Interviewer: The target is a DUF2750 domain-containing protein.

Target sequence: MVSQSSLNLNSFLSEAIENQRVWTIRDENGFPAPQNSEGNRAMPFWTTLSRVQKIINSVDGYQNFEHFEITLQDFMQKWLPGLEKDDLLVGINWSGKRVTGYDLKGSELLDLFHRQSSQS

Starting minibinder: MKKYYKGKNYRPWLSDDYKWGAFIVKGKDGQWYFNLIEYPEPIPKKERKKYVEELKKLAKKKLKQ

Computed backbone of the complex, before any changes:
Amino acid sequence: MVSQSSLNLNSFLSEAIENQRVWTIRDENGFPAPQNSEGNRAMPFWTTLSRVQKIINSVDGYQNFEHFEITLQDFMQKWLPGLEKDDLLVGINWSGKRVTGYDLKGSELLDLFHRQSSQS
Amino acid sequence: MKKYYKGKNYRPWLSDDYKWGAFIVKGKDGQWYFNLIEYPEPIPKKERKKYVEELKKLAKKKLKQ
């Protein structure tokens, strides 16, 4: 039996590869990277517009954000390395009233994308 | 153990290809923000310090919002 975090990670990988893009959120201050329950900072990303729009529409404190689309190529080449340099984790498909989920290092997520693309 | 970069010692940076720059700030709302700025052409070597100073100014402006 797999955990919910493992299921969410597998969905993130497959959906990002299929859609060739991810979404995050921003406002006039930039792209939020809130502190998670373990004290680390993580920037959230979603693999579908409907996921990110649901958060914006239904979670208190998120209505002022706008979604922001990033190509998978830019995500892997700019955003993940940039977040790693600032010691920011990547939050994947955060959900629920607290807008939380599984967070991992950009380098770990890059490795997983490469493994997914090399499986044959 | 990771250390938070933002505090009194915030410092922006330019990417290795000089086609984008970034910084992180803690806003007045207590939320941390990452910022990524793309440039249409790689920044000339002569101007790199100037662009880092502009990123610092932008970060300070966002801290006051």

Designer: All the structures and outcomes here are computed predictions, with no experiment behind them.

Interviewer: What does I24Y, in the binder's third strand, do?

Designer: It ranks far worse than the start, which remains our template. Binder I24 rests against target D86, whereas the tyrosine design has no reliable placement on the target. The larger ring may not fit among its present neighbours.

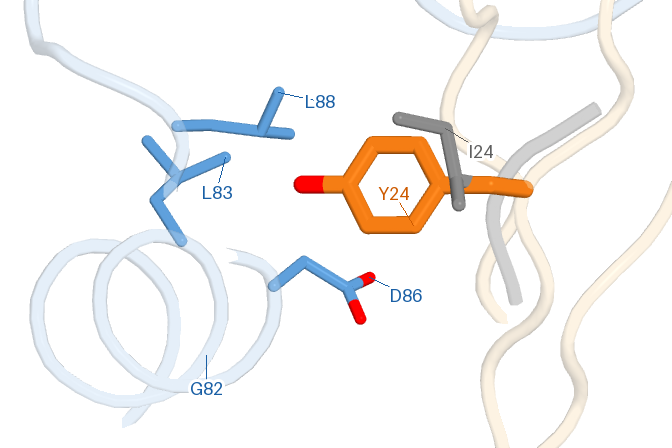
I24Y is overlaid on the earlier pose, with the old side chain gray, the new one orange, and target G82, L83, D86 and L88 blue. Dashes in these pictures mark polar contacts in a single prediction; the text follows the consensus of the predictions, so the two can differ.

Interviewer: And W13A, in the second strand?

Designer: Predicted binding is much weaker, so the tryptophan stays. It covers G82, K85 and D86 on a target helix, and with alanine no convincing complex emerges. A methyl group is probably too small to cover that surface.

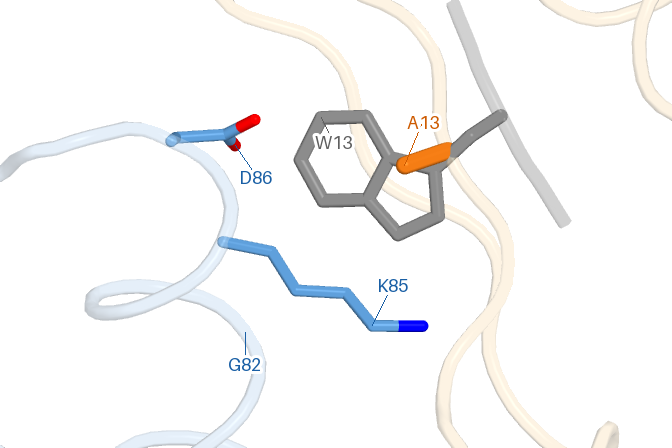
W13A is shown beside target G82, K85 and D86.

Interviewer: How does E38D, in the fourth strand, fare?

Designer: It ranks better and becomes the template. Binder E38 forms a salt bridge with target K78 but also lies near the negatively charged target D74. Aspartate, one methylene shorter, keeps the bridge without that close approach, which suggests the same attraction with less repulsion.

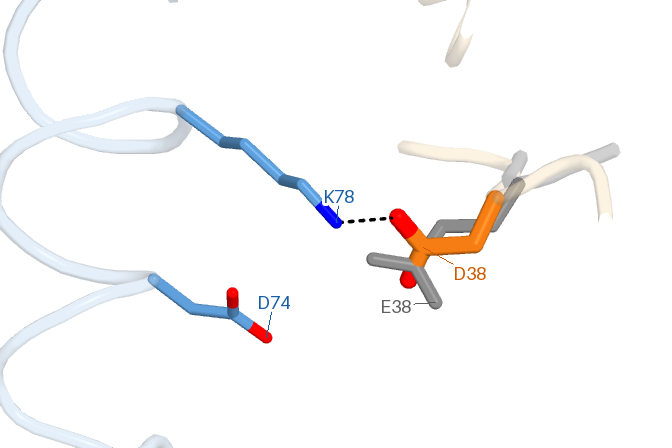
E38D appears with target D74 and K78.

Interviewer: What about Y33P, in the same strand?

Designer: That design ranks far lower and is dropped. Binder Y33 lies along the target loop from N29 to P32, and its neighbours W32 and F34 make backbone hydrogen bonds to target A33 and F31. With proline, the binding mode is uncertain. It removes the ring and may also distort the strand that pairs with the loop.

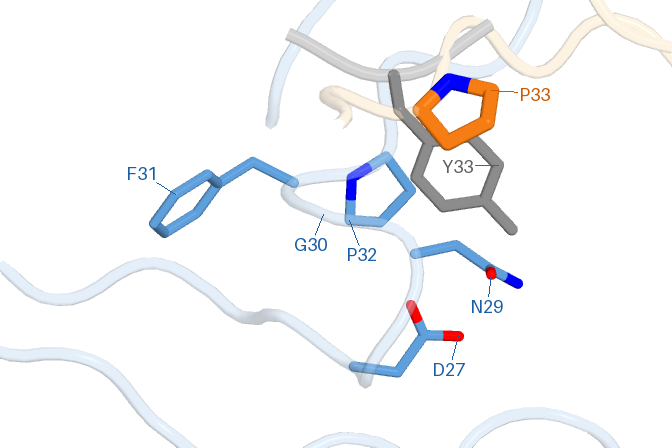
Y33P is drawn with target D27 and N29 through P32.

Interviewer: What happens with I24P/F34Y/D38E, across the third and fourth strands?

Designer: Predicted binding is far weaker, and the template is unchanged. There is no dependable structure to separate the causes. Proline could disrupt the strand where binder I24 meets target D86, and glutamate undoes the earlier gain beside target K78. Tyrosine adds a hydroxyl where binder F34 sits in a largely nonpolar pocket, formed by target M43, W79, G82, L83 and L88.

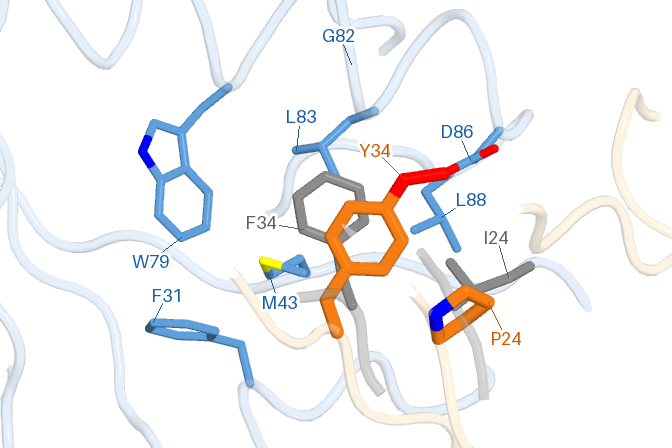
F34Y and I24P are shown among target F31, M43, W79, G82, L83, D86 and L88.

Interviewer: And V25K/F34H/L36F, in those same strands?

Designer: It ranks much worse, so none of these carries forward. Binder position 25 only grazes target N29 either way, and F36 touches target K78 and W79 as the leucine does. Binder H34 keeps the backbone bond to target F31 and adds a hydrogen bond to D86, but loses W79, G82 and L83. Elsewhere, binder R11 loses a salt bridge to target D86. An underfilled pocket is a plausible cause, though no single mutation is isolated.

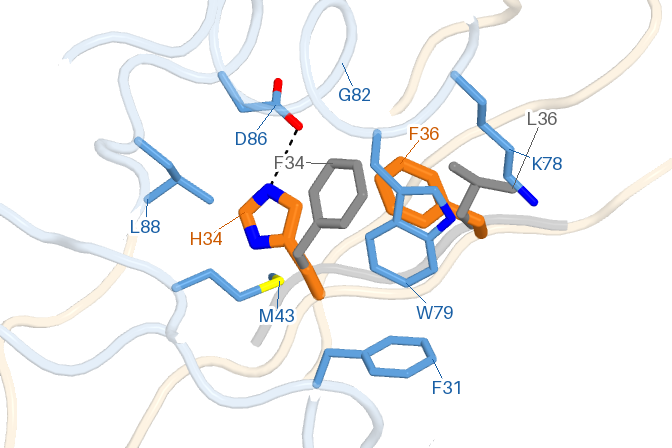
F34H and L36F appear with target residues including M43, K78, W79, D86 and L88.

Interviewer: How about W13Q/I24Y/F34W, spanning the second to fourth strands?

Designer: This one ranks higher and is the new template. Binder W34 keeps the phenylalanine's pocket contacts and adds packing and a hydrogen bond with target D86. That suits an indole, a broad nonpolar ring with an NH donor. Binder Y24 reaches target L88 as well as D86. Binder Q13 hydrogen bonds to target D86, as W13 does in the outgoing template, and also to the backbone of G82. Binder D16 gains a salt bridge with target K85.

Interviewer: Yet I24Y alone ranks far worse.

Designer: Yes, so its effect seems to depend on context. Perhaps the slimmer residue at binder position 13 makes room for it, but the gain belongs to the set as a whole.

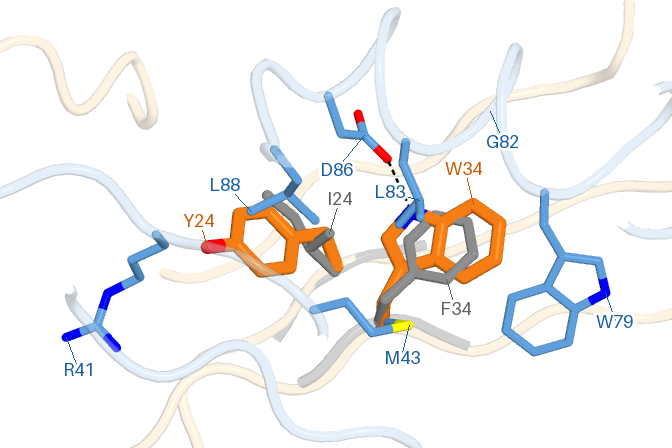
F34W and I24Y are drawn among target R41, M43, W79, G82, L83, D86 and L88.

Interviewer: What does P12V do in the second strand?

Designer: Predicted binding is stronger, and the valine joins the template. Neither residue has a lasting contact with the target, so direct contacts don't explain it. Valine suits a strand better than proline and may let the sheet settle differently. Binder Y4 gains hydrogen bonds to target D86 and the K85 backbone, while binder R11 and L14 lose theirs to K85, and R11 loses its salt bridge to D86.

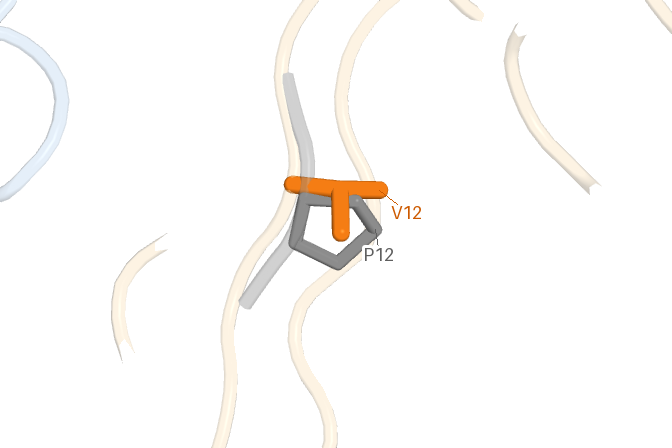
P12V is shown with no target residue near enough to draw.

Interviewer: And next door, Q13V?

Designer: It ranks far lower, so glutamine stays. Binder Q13 lies against target G82 and K85 and hydrogen bonds to the G82 backbone and D86. The valine design cannot be placed with confidence. Since tryptophan also serves here and alanine does not, the position may need both reach and a hydrogen bond donor.

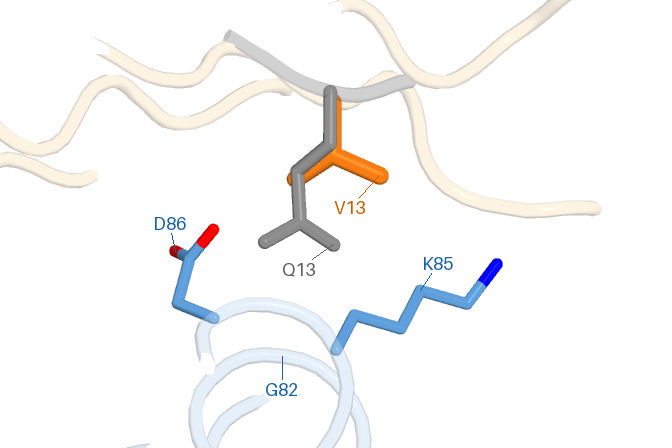
Q13V appears beside target G82, K85 and D86.

Interviewer: What comes of L36N, in the fourth strand?

Designer: Much weaker predicted binding, and the leucine is kept. Binder L36 leans on target W79. With asparagine the binder shifts, position 36 meets target P34 instead, and binder R11 and Y24 no longer pack against target D86. A nonpolar contact with W79 probably helps hold the sheet in place.

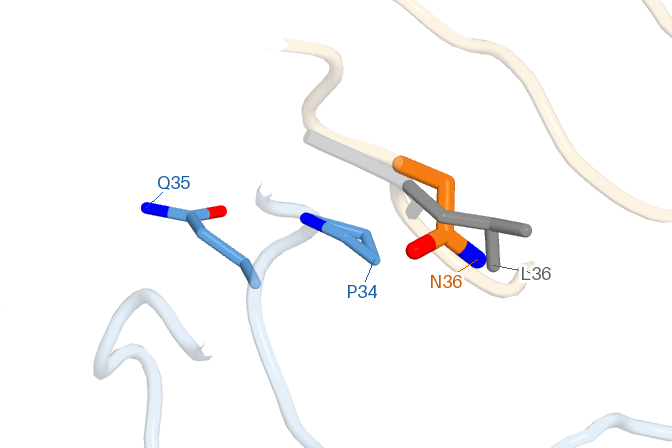
L36N is shown near target P34 and Q35, with the old binder overlaid on the new pose.

Interviewer: How does Y4Q/R11W/Q13S, in the first two strands, compare?

Designer: It ranks far worse and is set aside. Binder Q4 and S13 still touch target K85, but neither hydrogen bonds to D86, and serine also misses the G82 backbone. Binder W11 lies against target D86 and D87 without arginine's bond to the D86 backbone or its salt bridge to D87. Binder K6 picks up a bridge to D87, but that apparently cannot offset the combined loss of polar contacts.

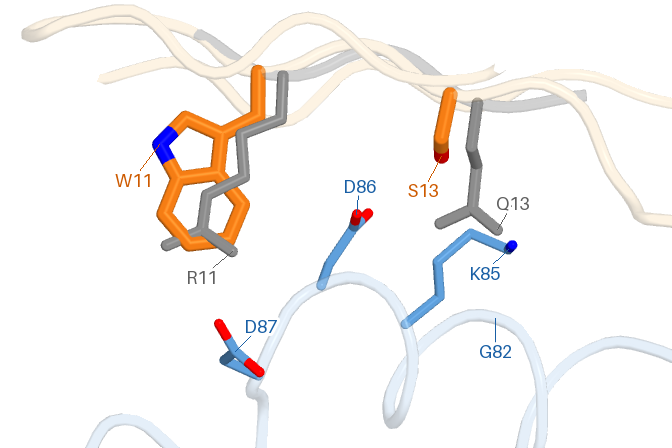
Q13S and R11W are drawn with target G82, K85, D86 and D87.

Interviewer: What about G30A, in the binder's fourth strand?

Designer: The ranking is essentially unchanged, and the template keeps glycine. Either residue only brushes target R41, so the added methyl seems to have little to act on.

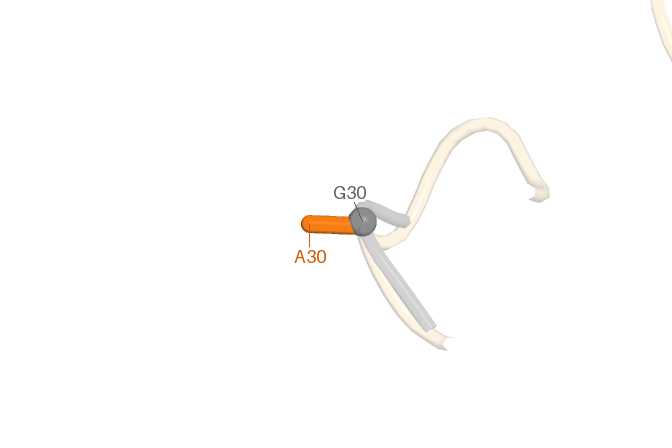
G30A is shown without target residues, as none is close enough.

Interviewer: And Y33E, further along?

Designer: Predicted binding is far weaker, so it is not adopted. In this template, binder Y33 lies against target N29, G30 and P32, while glutamate yields no trustworthy arrangement. A flexible, charged side chain is probably a poor substitute for a flat ring against that loop.

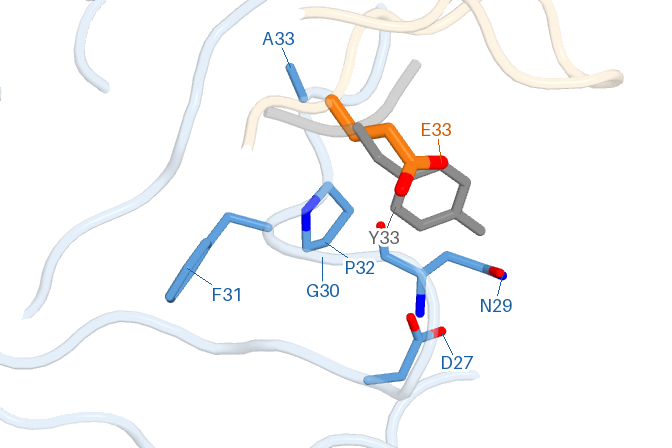
Y33E is overlaid on the earlier pose beside target D27 and N29 through A33.

Interviewer: What does Y33P do on the current template?

Designer: Again it ranks far lower, and tyrosine stays. The complex is once more uncertain, despite the gains elsewhere. Glutamate and proline both remove the ring, so lost packing on the target loop may matter as well as any backbone strain.

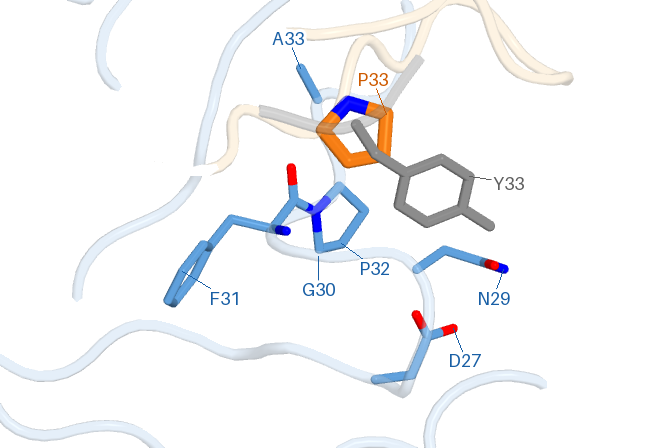
Y33P is laid onto the earlier pose with target D27 and N29 through A33.

Interviewer: How does Y24R, in the third strand, turn out?

Designer: It ranks worse, though less dramatically, and the template holds. Arginine keeps the contacts with target D86 and L88 and adds a hydrogen bond to the D86 backbone, but it brings a positive charge near target R41. Binder R11 also loses its own bond to that backbone. Repulsion and disturbed neighbours may outweigh the new bond.

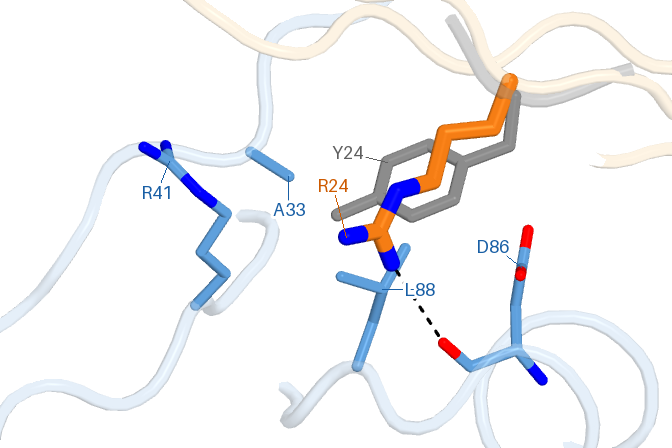
Y24R appears with target A33, R41, D86 and L88.

Interviewer: And W20N/W34F/N35H, in the third and fourth strands?

Designer: That ranks much lower and is not kept. In the template, binder W20 covers target K78 and G82, binder W34 fills the pocket, and binder N35 hydrogen bonds to the backbone of target N29. The variant has no well-defined docking. Phenylalanine serves at position 34 in earlier templates, but its surroundings now differ, so the loss cannot be assigned to one mutation.

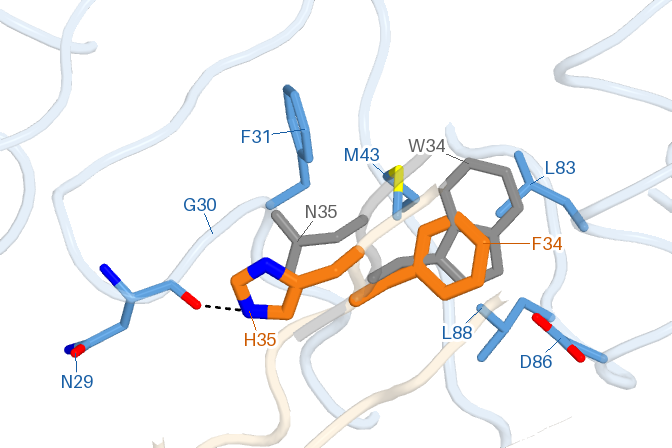
W34F and N35H are shown with target N29, G30, F31, M43, L83, D86 and L88.

Interviewer: Which design is best overall?

Designer: The one carrying P12V/W13Q/I24Y/F34W/E38D. It ranks far better than the start, and its interface is predicted with confidence.

Final sequence: MKKYYKGKNYRVQLSDDYKWGAFYVKGKDGQWYWNLIDYPEPIPKKERKKYVEELKKLAKKKLKQ

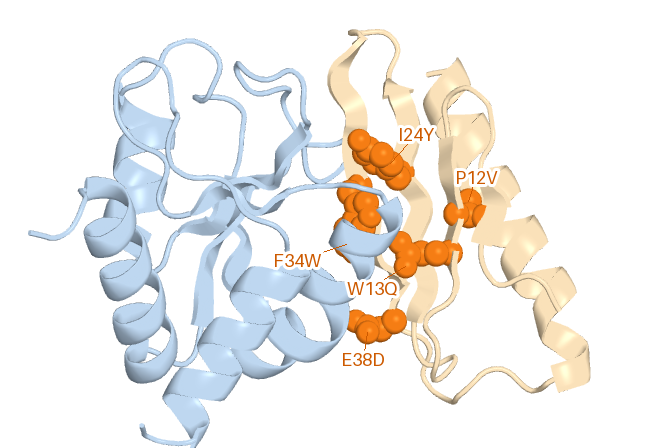
The whole final complex shows the target in pale blue and the binder in pale orange, with side chains changed from the start as orange spheres.

Interviewer: What does this target want from a binder?

Designer: The predictions favor a strand whose backbone, at binder positions 32 and 34, pairs with target A33 and F31, with tyrosine at 33 lying on the loop. They favor a large aromatic at binder position 34 for the pocket around target M43, W79, L83 and L88, best seen as tryptophan together with binder Q13 and Y24. A nonpolar residue such as leucine at 36 suits target W79.

Around that core, they favor hydrogen bond donors with enough reach at binder positions 4, 11 and 13, facing target G82 and K85 through D87. Aspartate at 38 suits target K78, and valine is preferred to proline at 12. They argue against prolines in the binder's strands, short side chains at 13, small or polar replacements for its packing residues, and like charges near target D74 or R41.